Client: The target is a peptidoglycan-binding lysin domain-containing protein from Janibacter hoylei. Its site mixes tryptophans and prolines with histidines and charged side chains, so an antibody must cover nonpolar surface without stranding polar groups. I have a starting Fv, numbered sequentially along each chain.

Target: MVRRGDSLWSIVRAQLGPGATDAEIADAWPRWHAANARRVGPDPHLLLPGTRLVPPTDRHEPGTSPTTKGTP

Starting Fv: VH: EVQLVESGGSVVQPGRALRLSCAASGITLLLTWMYWVRQAPGKGLEWLGVITGSYAITYYADSVKGRFTISRDNSKNTLYLQMNSLRIEDTAVYYCAKAGFGSSSGAIYLDVWGQGTTVTVSS VL: QSVLTQPRSVSGSPGQSVTISCTGTSSDVRLIDYASWYQQHPGKAPKFMIYDVSKRASGVPDRFSGSKSGNTASLIISGLQAEDEADYYCSSDGGYYRQVFGGGTQLTVL

Folding the sequences together gives this model.
């Protein structure tokens, strides 16, 4: 449930935990936005307190994720 | 030390295609949201599109949607803009830029820019 | 559609202060909460100056500052110098991770 002062970004950070990097938050952020698009609308920064958000149904399926076995 | 260098700009006729490159150093594009922005002669900045981090999700401005495609080659650390069906109004300097995120809001800003590459579409 | 409005030009004398405004429509007040500012000299790429309304990018002199009031973000340049003569753009993110730019303001140092 969205509280005053929350952003979609901060909610995603909280769900990922205290060690989450900006890159990890940024990867999850659009998926959370898409899963809640009807509740949030086109602006991911516009959240009304009391809105109930659902996590994305992201599954770890080999060969379907753009995150490949690539190395830096 | 992050550097972005665009290339591939040229003079082309309307209806033709052109691919721009943006070579990155000092960062890995796999983890970085990258933006394309253009500036027509004497005009302001216009956002064209973005490619996200590891999932490589793309979003486009309506003015170029269906004609332009953003991609990248992570092994070469290079971003691309494929421009098809070019029009005279696509004449501009084209910039690539990397995103930063506000720590509490995730608000996006473009903290490193390339020098730009010039595309001229004329008959 | 979100629109950020800037004056076409402003001017000032060396040593003075100038303010460049960036105003959103009434429906875009939250865009001003995330305003960023870019400096562009002729023939050069934009340079990142200010983000989150008031935070300076690394290496930007503290004579550049930002603020907001109501639906308007402001870039303030104190101690104006000749090299500050440039175009200045405000920006914010819009829906679906877009960037929205103001039309730009030409600063002339007289």
């Amino acid at each position: 449930m969205v509280r005053r002062g929350d952003s979609l970004w901060s909610i995603v950070r909280a769900q990922l935990g205290p060690g989450a990097t900006d890159a990890e938050i940024a990867d999850a952020w659009p998926r959370w936005h898409a899963a809640n698009a009807r509740r949030v609308g086109p602006d991911p920064h516009l959240l009304l307190p009391g809105t109930r958000l659902v996590p994305p149904t992201d599954r770890h399926e080999p060969g379907t994720s753009p995150t490949t076995k690539g190395t830096p | 030390e992050v550097q972005l260098v665009e290339s591939g700009g040229s003079v082309v006729q309307p209806g033709r295609a052109l691919r721009l490159s943006c070579a990155a150093s000092g960062i890995t594009l796999l983890l970085t949201w990258m933006y394309w922005v253009r500036q027509a002669p004497g005009k302001g900045l216009e956002w064209l599109g973005v490619i996200t981090g590891s999932y490589a999700i793309t979003y486009y401005a309506d003015s170029v949607k269906g004609r332009f495609t953003i991609s990248r080659d992570n092994s070469k650390n290079t971003l691309y803009l494929q421009m098809n069906s070019l029009r005279i109004e696509d004449t501009a300097v084209y910039y690539c830029a990397k995103a930063g995120f506000g720590s509490s809001s995730g608000a996006i800003y473009l903290d490193v820019w390339g020098q730009g590459t010039t595309v001229t579409v004329s008959s | 559609q979100s629109v950020l409005t800037q004056p076409r030009s402003v001017s000032g004398s060396p040593g003075q202060s100038v303010t460049i405004s960036c105003t959103g429509t009434s429906s875009d007040v939250r865009l001003i909460d995330y305003a960023s500012w870019y400096q562009q000299h002729p023939g050069k790429a934009p340079k990142f100056m200010i983000y989150d309304v008031s935070k300076r990018a690394s290496g930007v002199p503290d004579r550049f500052s930002g603020s907001k009031s109501g639906n308007t973000a402001s870039l303030i340049i104190s101690g104006l110098q000749a090299e500050d003569e440039a175009d200045y753009y405000c920006s914010s993110d819009g829906g679906y991770y877009r960037q929205v730019f103001g039309g730009g303001t030409q600063l002339t140092v007289l």

Consultant: All structures and binding outcomes here are computed, with no experiment behind them.

Client: What does heavy-chain S54R + light-chain D93I + light-chain Y97F do?

Consultant: It is predicted to be tolerated, and the start remains the running best. Arginine replaces serine's side-chain hydrogen bond to target D27 with a salt bridge. Isoleucine and phenylalanine keep their predecessors' packing but lose hydrogen bonds to target H45 and H33, respectively. These effects may cancel.

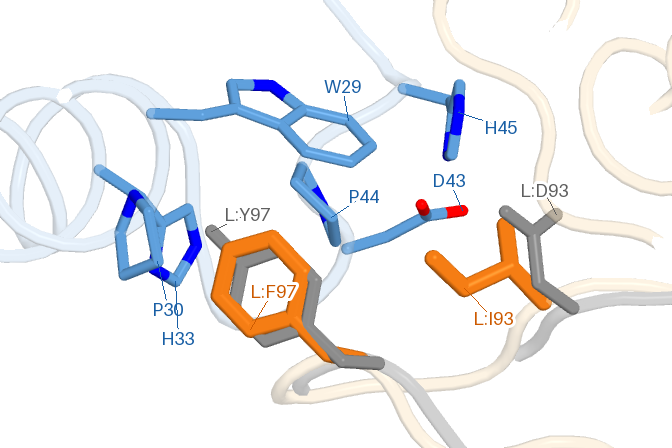
Light-chain Y97F + D93I near target W29, H33 and H45, with old side chains gray, new ones orange and target residues blue. The close-ups each come from a single predicted structure, whose polar contacts are dashed; the text counts only contacts that most of the models share.

Client: And heavy-chain S54R + heavy-chain S105T + light-chain Y97F?

Consultant: This variant outperforms the start in silico and becomes the running best. The salt bridge to target D27 appears again, and phenylalanine still lies against target W29, P30, H33 and P44. Threonine rests on target S7, which serine only grazed, although heavy-chain S103 loses a backbone hydrogen bond to target W9. The advantage over the previous variant could come from adding threonine or keeping light-chain D93.

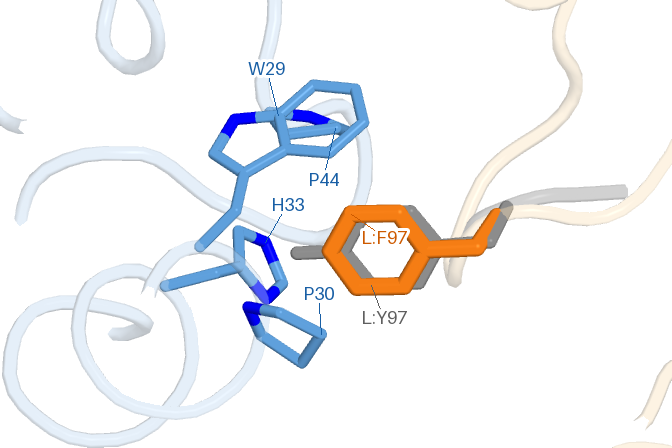
Light-chain Y97F beside target W29, P30, H33 and P44.

Client: What about heavy-chain L31S + Y55H + I108M?

Consultant: It is a poorer predicted binder and is dropped. Tyrosine lay against target D27 and S65, whereas the smaller histidine only skims the surface. Position 31 still hardly reaches target A23, and methionine meets target W29 as isoleucine did. Lost tyrosine packing is a plausible cause, but it is not isolated.

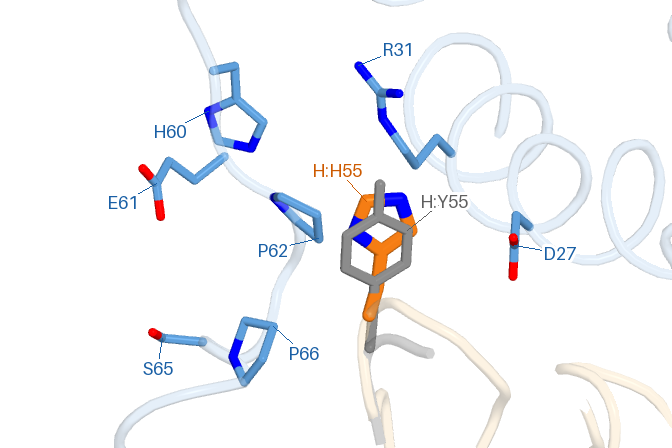
Heavy-chain Y55H near target D27, R31 and S65.

Client: How does heavy-chain G106L fare?

Consultant: It is a large predicted loss, with no reliable bound arrangement. Glycine sits at the edge of contact with target W9, W29 and H45. Leucine probably lacks room there, or disturbs a loop shape that needs glycine.

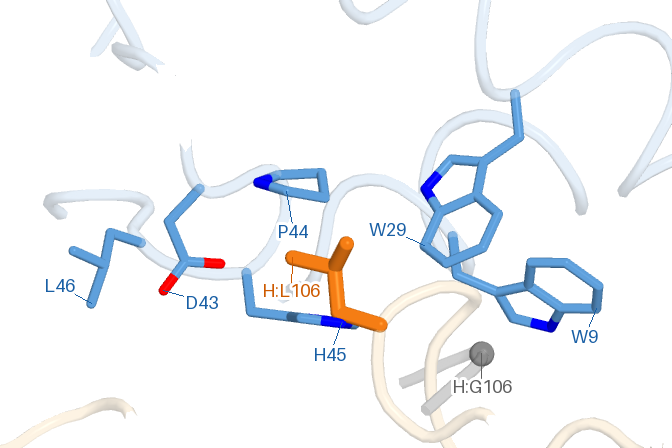
Heavy-chain G106L laid onto the earlier design's pose, near target W9, W29 and H45.

Client: What happens with heavy-chain R54S + light-chain D33N + light-chain G95D?

Consultant: The combination is predicted to be advantageous and is carried forward. The restored serine trades the salt bridge to target D27 for a hydrogen bond. The new aspartate leans on target P42, which glycine scarcely reached, while light-chain position 33 has no steady contact either way.

Elsewhere, heavy-chain L31 and T52 settle against target D27 and P30, and heavy-chain W33 hydrogen-bonds to the backbone of target A26. Light-chain D28 no longer sits near the like-charged target D43. These gains may outweigh contacts lost by heavy-chain Y55 and S104, but no single substitution can take the credit.

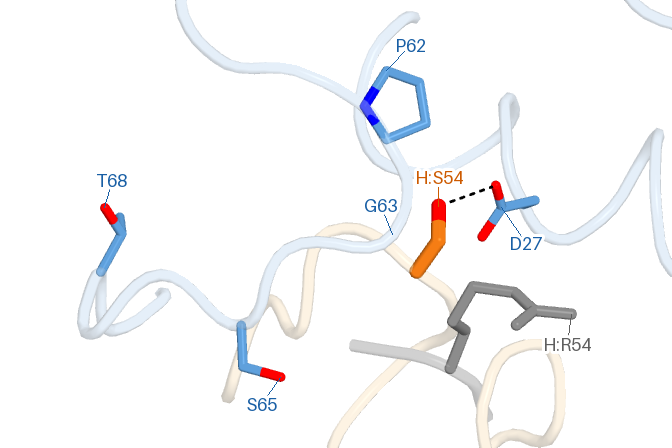
Heavy-chain R54S near target D27, P62 and G63.

Client: Does heavy-chain G100D matter?

Consultant: Predicted binding is about the same, so the running best stands. Neither residue steadily touches the target, which may explain why a charge is accepted. A new backbone hydrogen bond between heavy-chain S54 and target G63 brings no clear benefit.

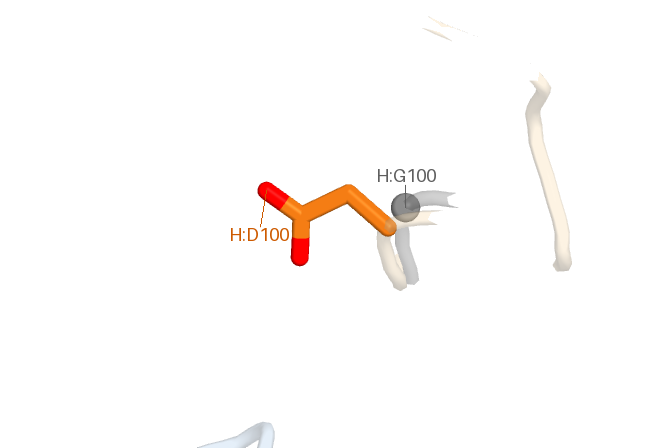
Heavy-chain G100D, with no target residue close enough to draw.

Client: And light-chain Y96N?

Consultant: It is neutral in silico and is not kept. Asparagine gives up the ring's packing against target H33 and P42 but preserves the backbone hydrogen bond to P42, suggesting that the ring is dispensable.

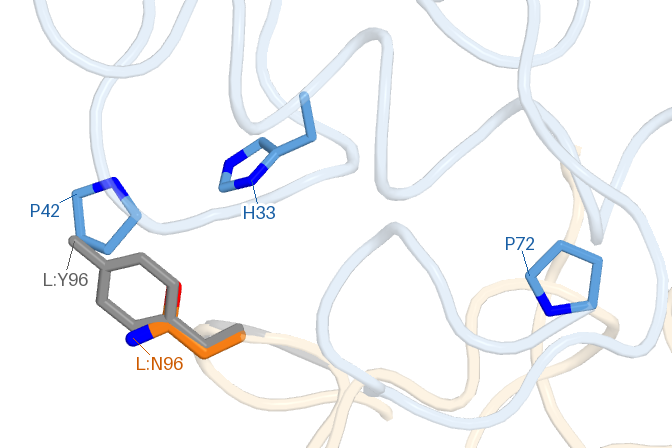
Light-chain Y96N beside target H33, P42 and P72.

Client: What about light-chain Y96F?

Consultant: That is also predicted to be tolerated, and tyrosine stays. Phenylalanine retains both the packing and the backbone bond, so the hydroxyl appears to add little.

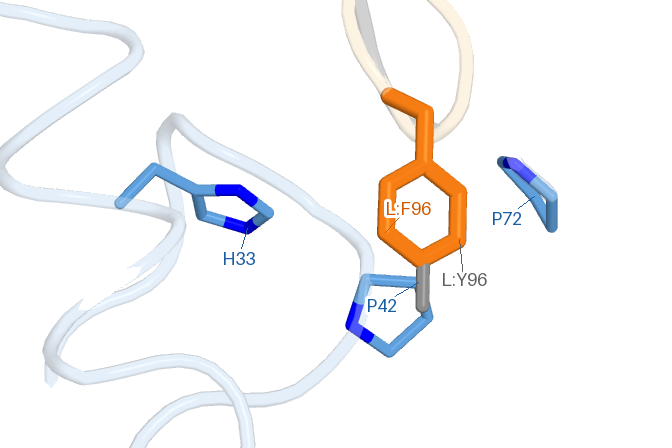
Light-chain Y96F beside target H33, P42 and P72.

Client: How about heavy-chain G102V?

Consultant: It is predicted to bind better and becomes the running best. Valine, like glycine, only brushes target W9. Heavy-chain S54 gains the backbone bond to target G63, but that also appeared with heavy-chain G100D without benefit, so the contacts do not explain the result. Valine might steady the loop by restricting its backbone.

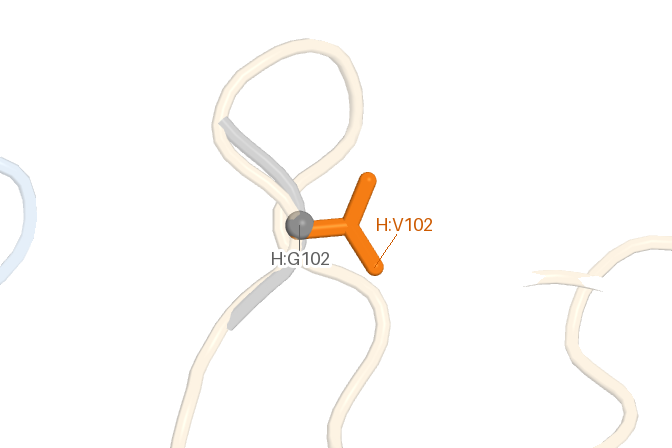
Heavy-chain G102V, with no target residue near enough to show.

Client: What comes of heavy-chain G106R + light-chain Y34E + light-chain D95E?

Consultant: It underperforms badly in silico and yields no trustworthy pose. It removes the tyrosine resting on target H45 and lengthens the acidic side chain at target P42. It also puts bulk at heavy-chain position 106, a likely culprit given the leucine result, though any of the substitutions could contribute.

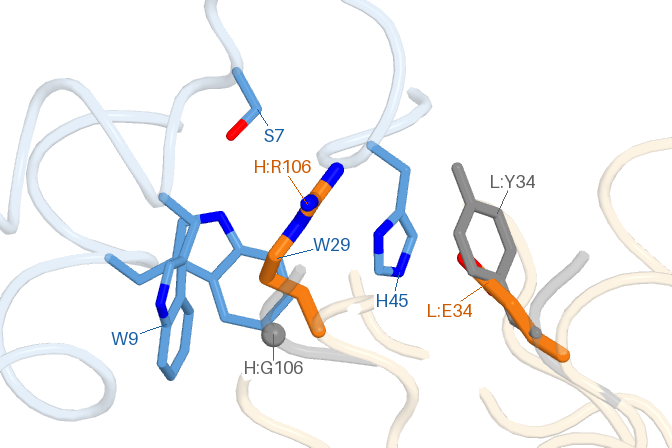
Heavy-chain G106R + light-chain Y34E near target S7, W9, W29 and H45.

Client: And heavy-chain A56S + heavy-chain S103Q + light-chain G94L?

Consultant: This is predicted to be severely damaging, leaving the complex too uncertain to read new contacts. Beforehand, alanine touched target S65, while serine made backbone hydrogen bonds to target W9 and R13 and a side-chain bond to target D22. Glutamine may be too long for that arrangement, or leucine may crowd target P44, which glycine just reached.

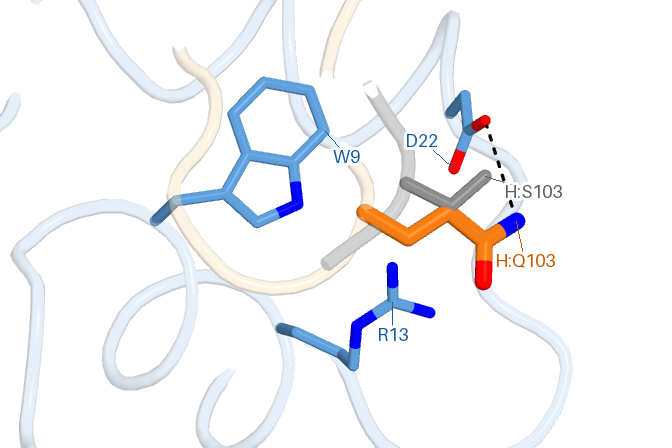
Heavy-chain S103Q near target W9, R13 and D22.

Client: What does heavy-chain T28S do?

Consultant: It leaves predicted binding essentially unchanged and is not adopted. Neither side chain holds a target contact. Heavy-chain S54 loses its contacts with target P62 and G63, which suggests that they count for little.

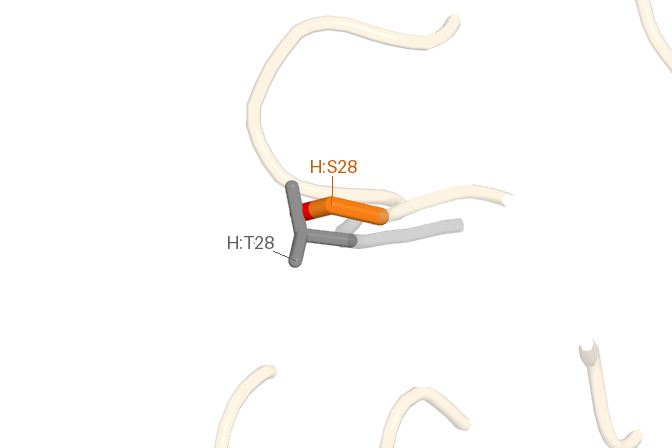
Heavy-chain T28S, with no target residue within drawing range.

Client: How does heavy-chain S54R + heavy-chain A56G + light-chain D93L compare?

Consultant: It is a much poorer predicted binder. Arginine regains the salt bridge to target D27, but glycine loses alanine's contact with target S65. Leucine adds packing on target W29 and P44 while sacrificing the hydrogen bond to target H45. The antibody shifts, and heavy-chain L31, T52 and Y55 each lose packing. Earlier variants accommodated this arginine and a light-chain isoleucine at 93, so leucine's shape, glycine's flexibility or the combination may be responsible.

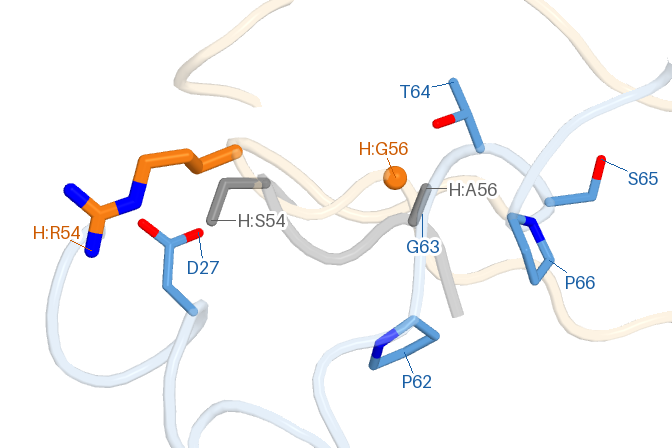
Heavy-chain S54R + A56G near target D27, P62, G63 and S65.

Client: What about heavy-chain S104A + heavy-chain A107R + light-chain R30E?

Consultant: The variant comes out level in silico, so the running best is unchanged. Alanine gains a backbone hydrogen bond to target R13, and the new arginine lies against target H45 as light-chain Y34 lets go of it. Glutamate loses the old arginine's contacts with target H45 and L46, and light-chain D95 nears the like-charged target D43. Gains and losses seem to balance.

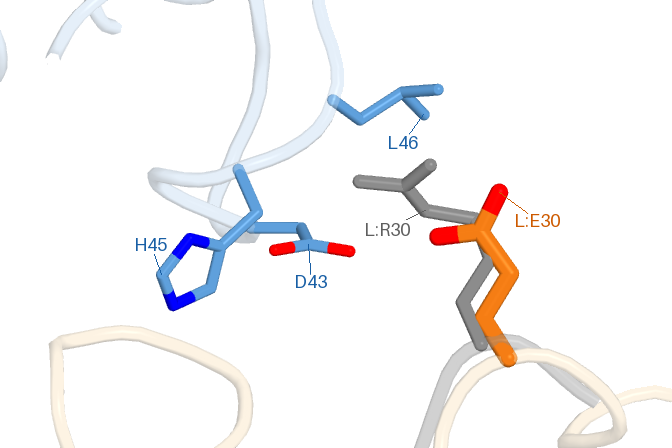
Light-chain R30E near target D43, H45 and L46.

Client: And heavy-chain S54Y + heavy-chain Y55I + light-chain F97E?

Consultant: It is predicted to bind far worse, with no dependable placement on the target. It removes the hydroxyls of a serine that bonded to target D27 and a tyrosine that bonded to target R31. It also puts a charge where phenylalanine covered target W29, P30, H33 and P44. Burying a carboxylate there is probably costly, although its share cannot be separated.

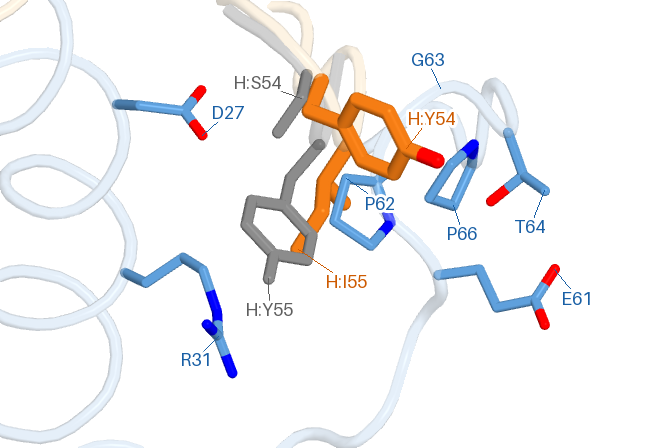
Heavy-chain S54Y + Y55I laid onto the earlier design's pose, near target D27, R31 and P62.

Client: Which design is best overall?

Consultant: The one carrying heavy-chain G102V + S105T and light-chain D33N + G95D + Y97F. It is predicted to bind far better than the start, with a confidently modelled interface.

Final Fv: VH: EVQLVESGGSVVQPGRALRLSCAASGITLLLTWMYWVRQAPGKGLEWLGVITGSYAITYYADSVKGRFTISRDNSKNTLYLQMNSLRIEDTAVYYCAKAGFVSSTGAIYLDVWGQGTTVTVSS VL: QSVLTQPRSVSGSPGQSVTISCTGTSSDVRLINYASWYQQHPGKAPKFMIYDVSKRASGVPDRFSGSKSGNTASLIISGLQAEDEADYYCSSDGDYFRQVFGGGTQLTVL

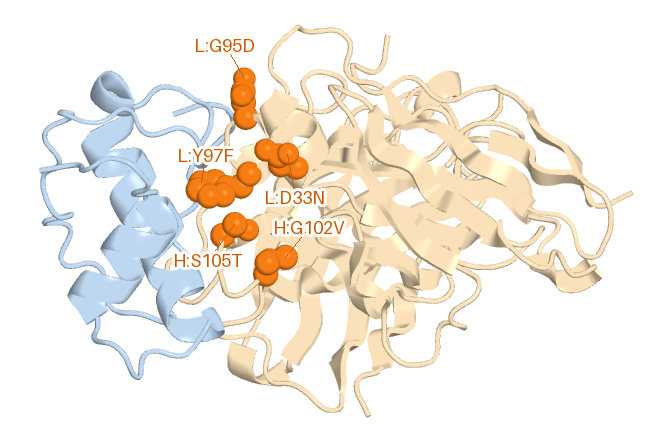
The whole final complex, with the target pale blue, the binder pale orange and side chains that differ from the start as orange spheres.

Client: So what does this target want from a binder?

Consultant: The predictions favor aromatic and aliphatic cover around target W29 and P30, supplied by heavy-chain W33, F101 and I108 and light-chain F97. Around that core they favor short polar side chains: heavy-chain S54 at target D27, heavy-chain S103 at target D22 and light-chain D93 at target H45. Heavy-chain Y55 seems worth keeping against target R31, though the evidence for these preferences comes from contacts and combined substitutions.

Single substitutions favor valine over glycine at heavy-chain 102 and glycine over leucine at heavy-chain 106, while light-chain 96 accepts different side chains with its backbone bond intact. The predictions argue against bulk at heavy-chain 106 and, less directly, against a negative charge at light-chain 97 or larger residues at heavy-chain 103 and light-chain 94.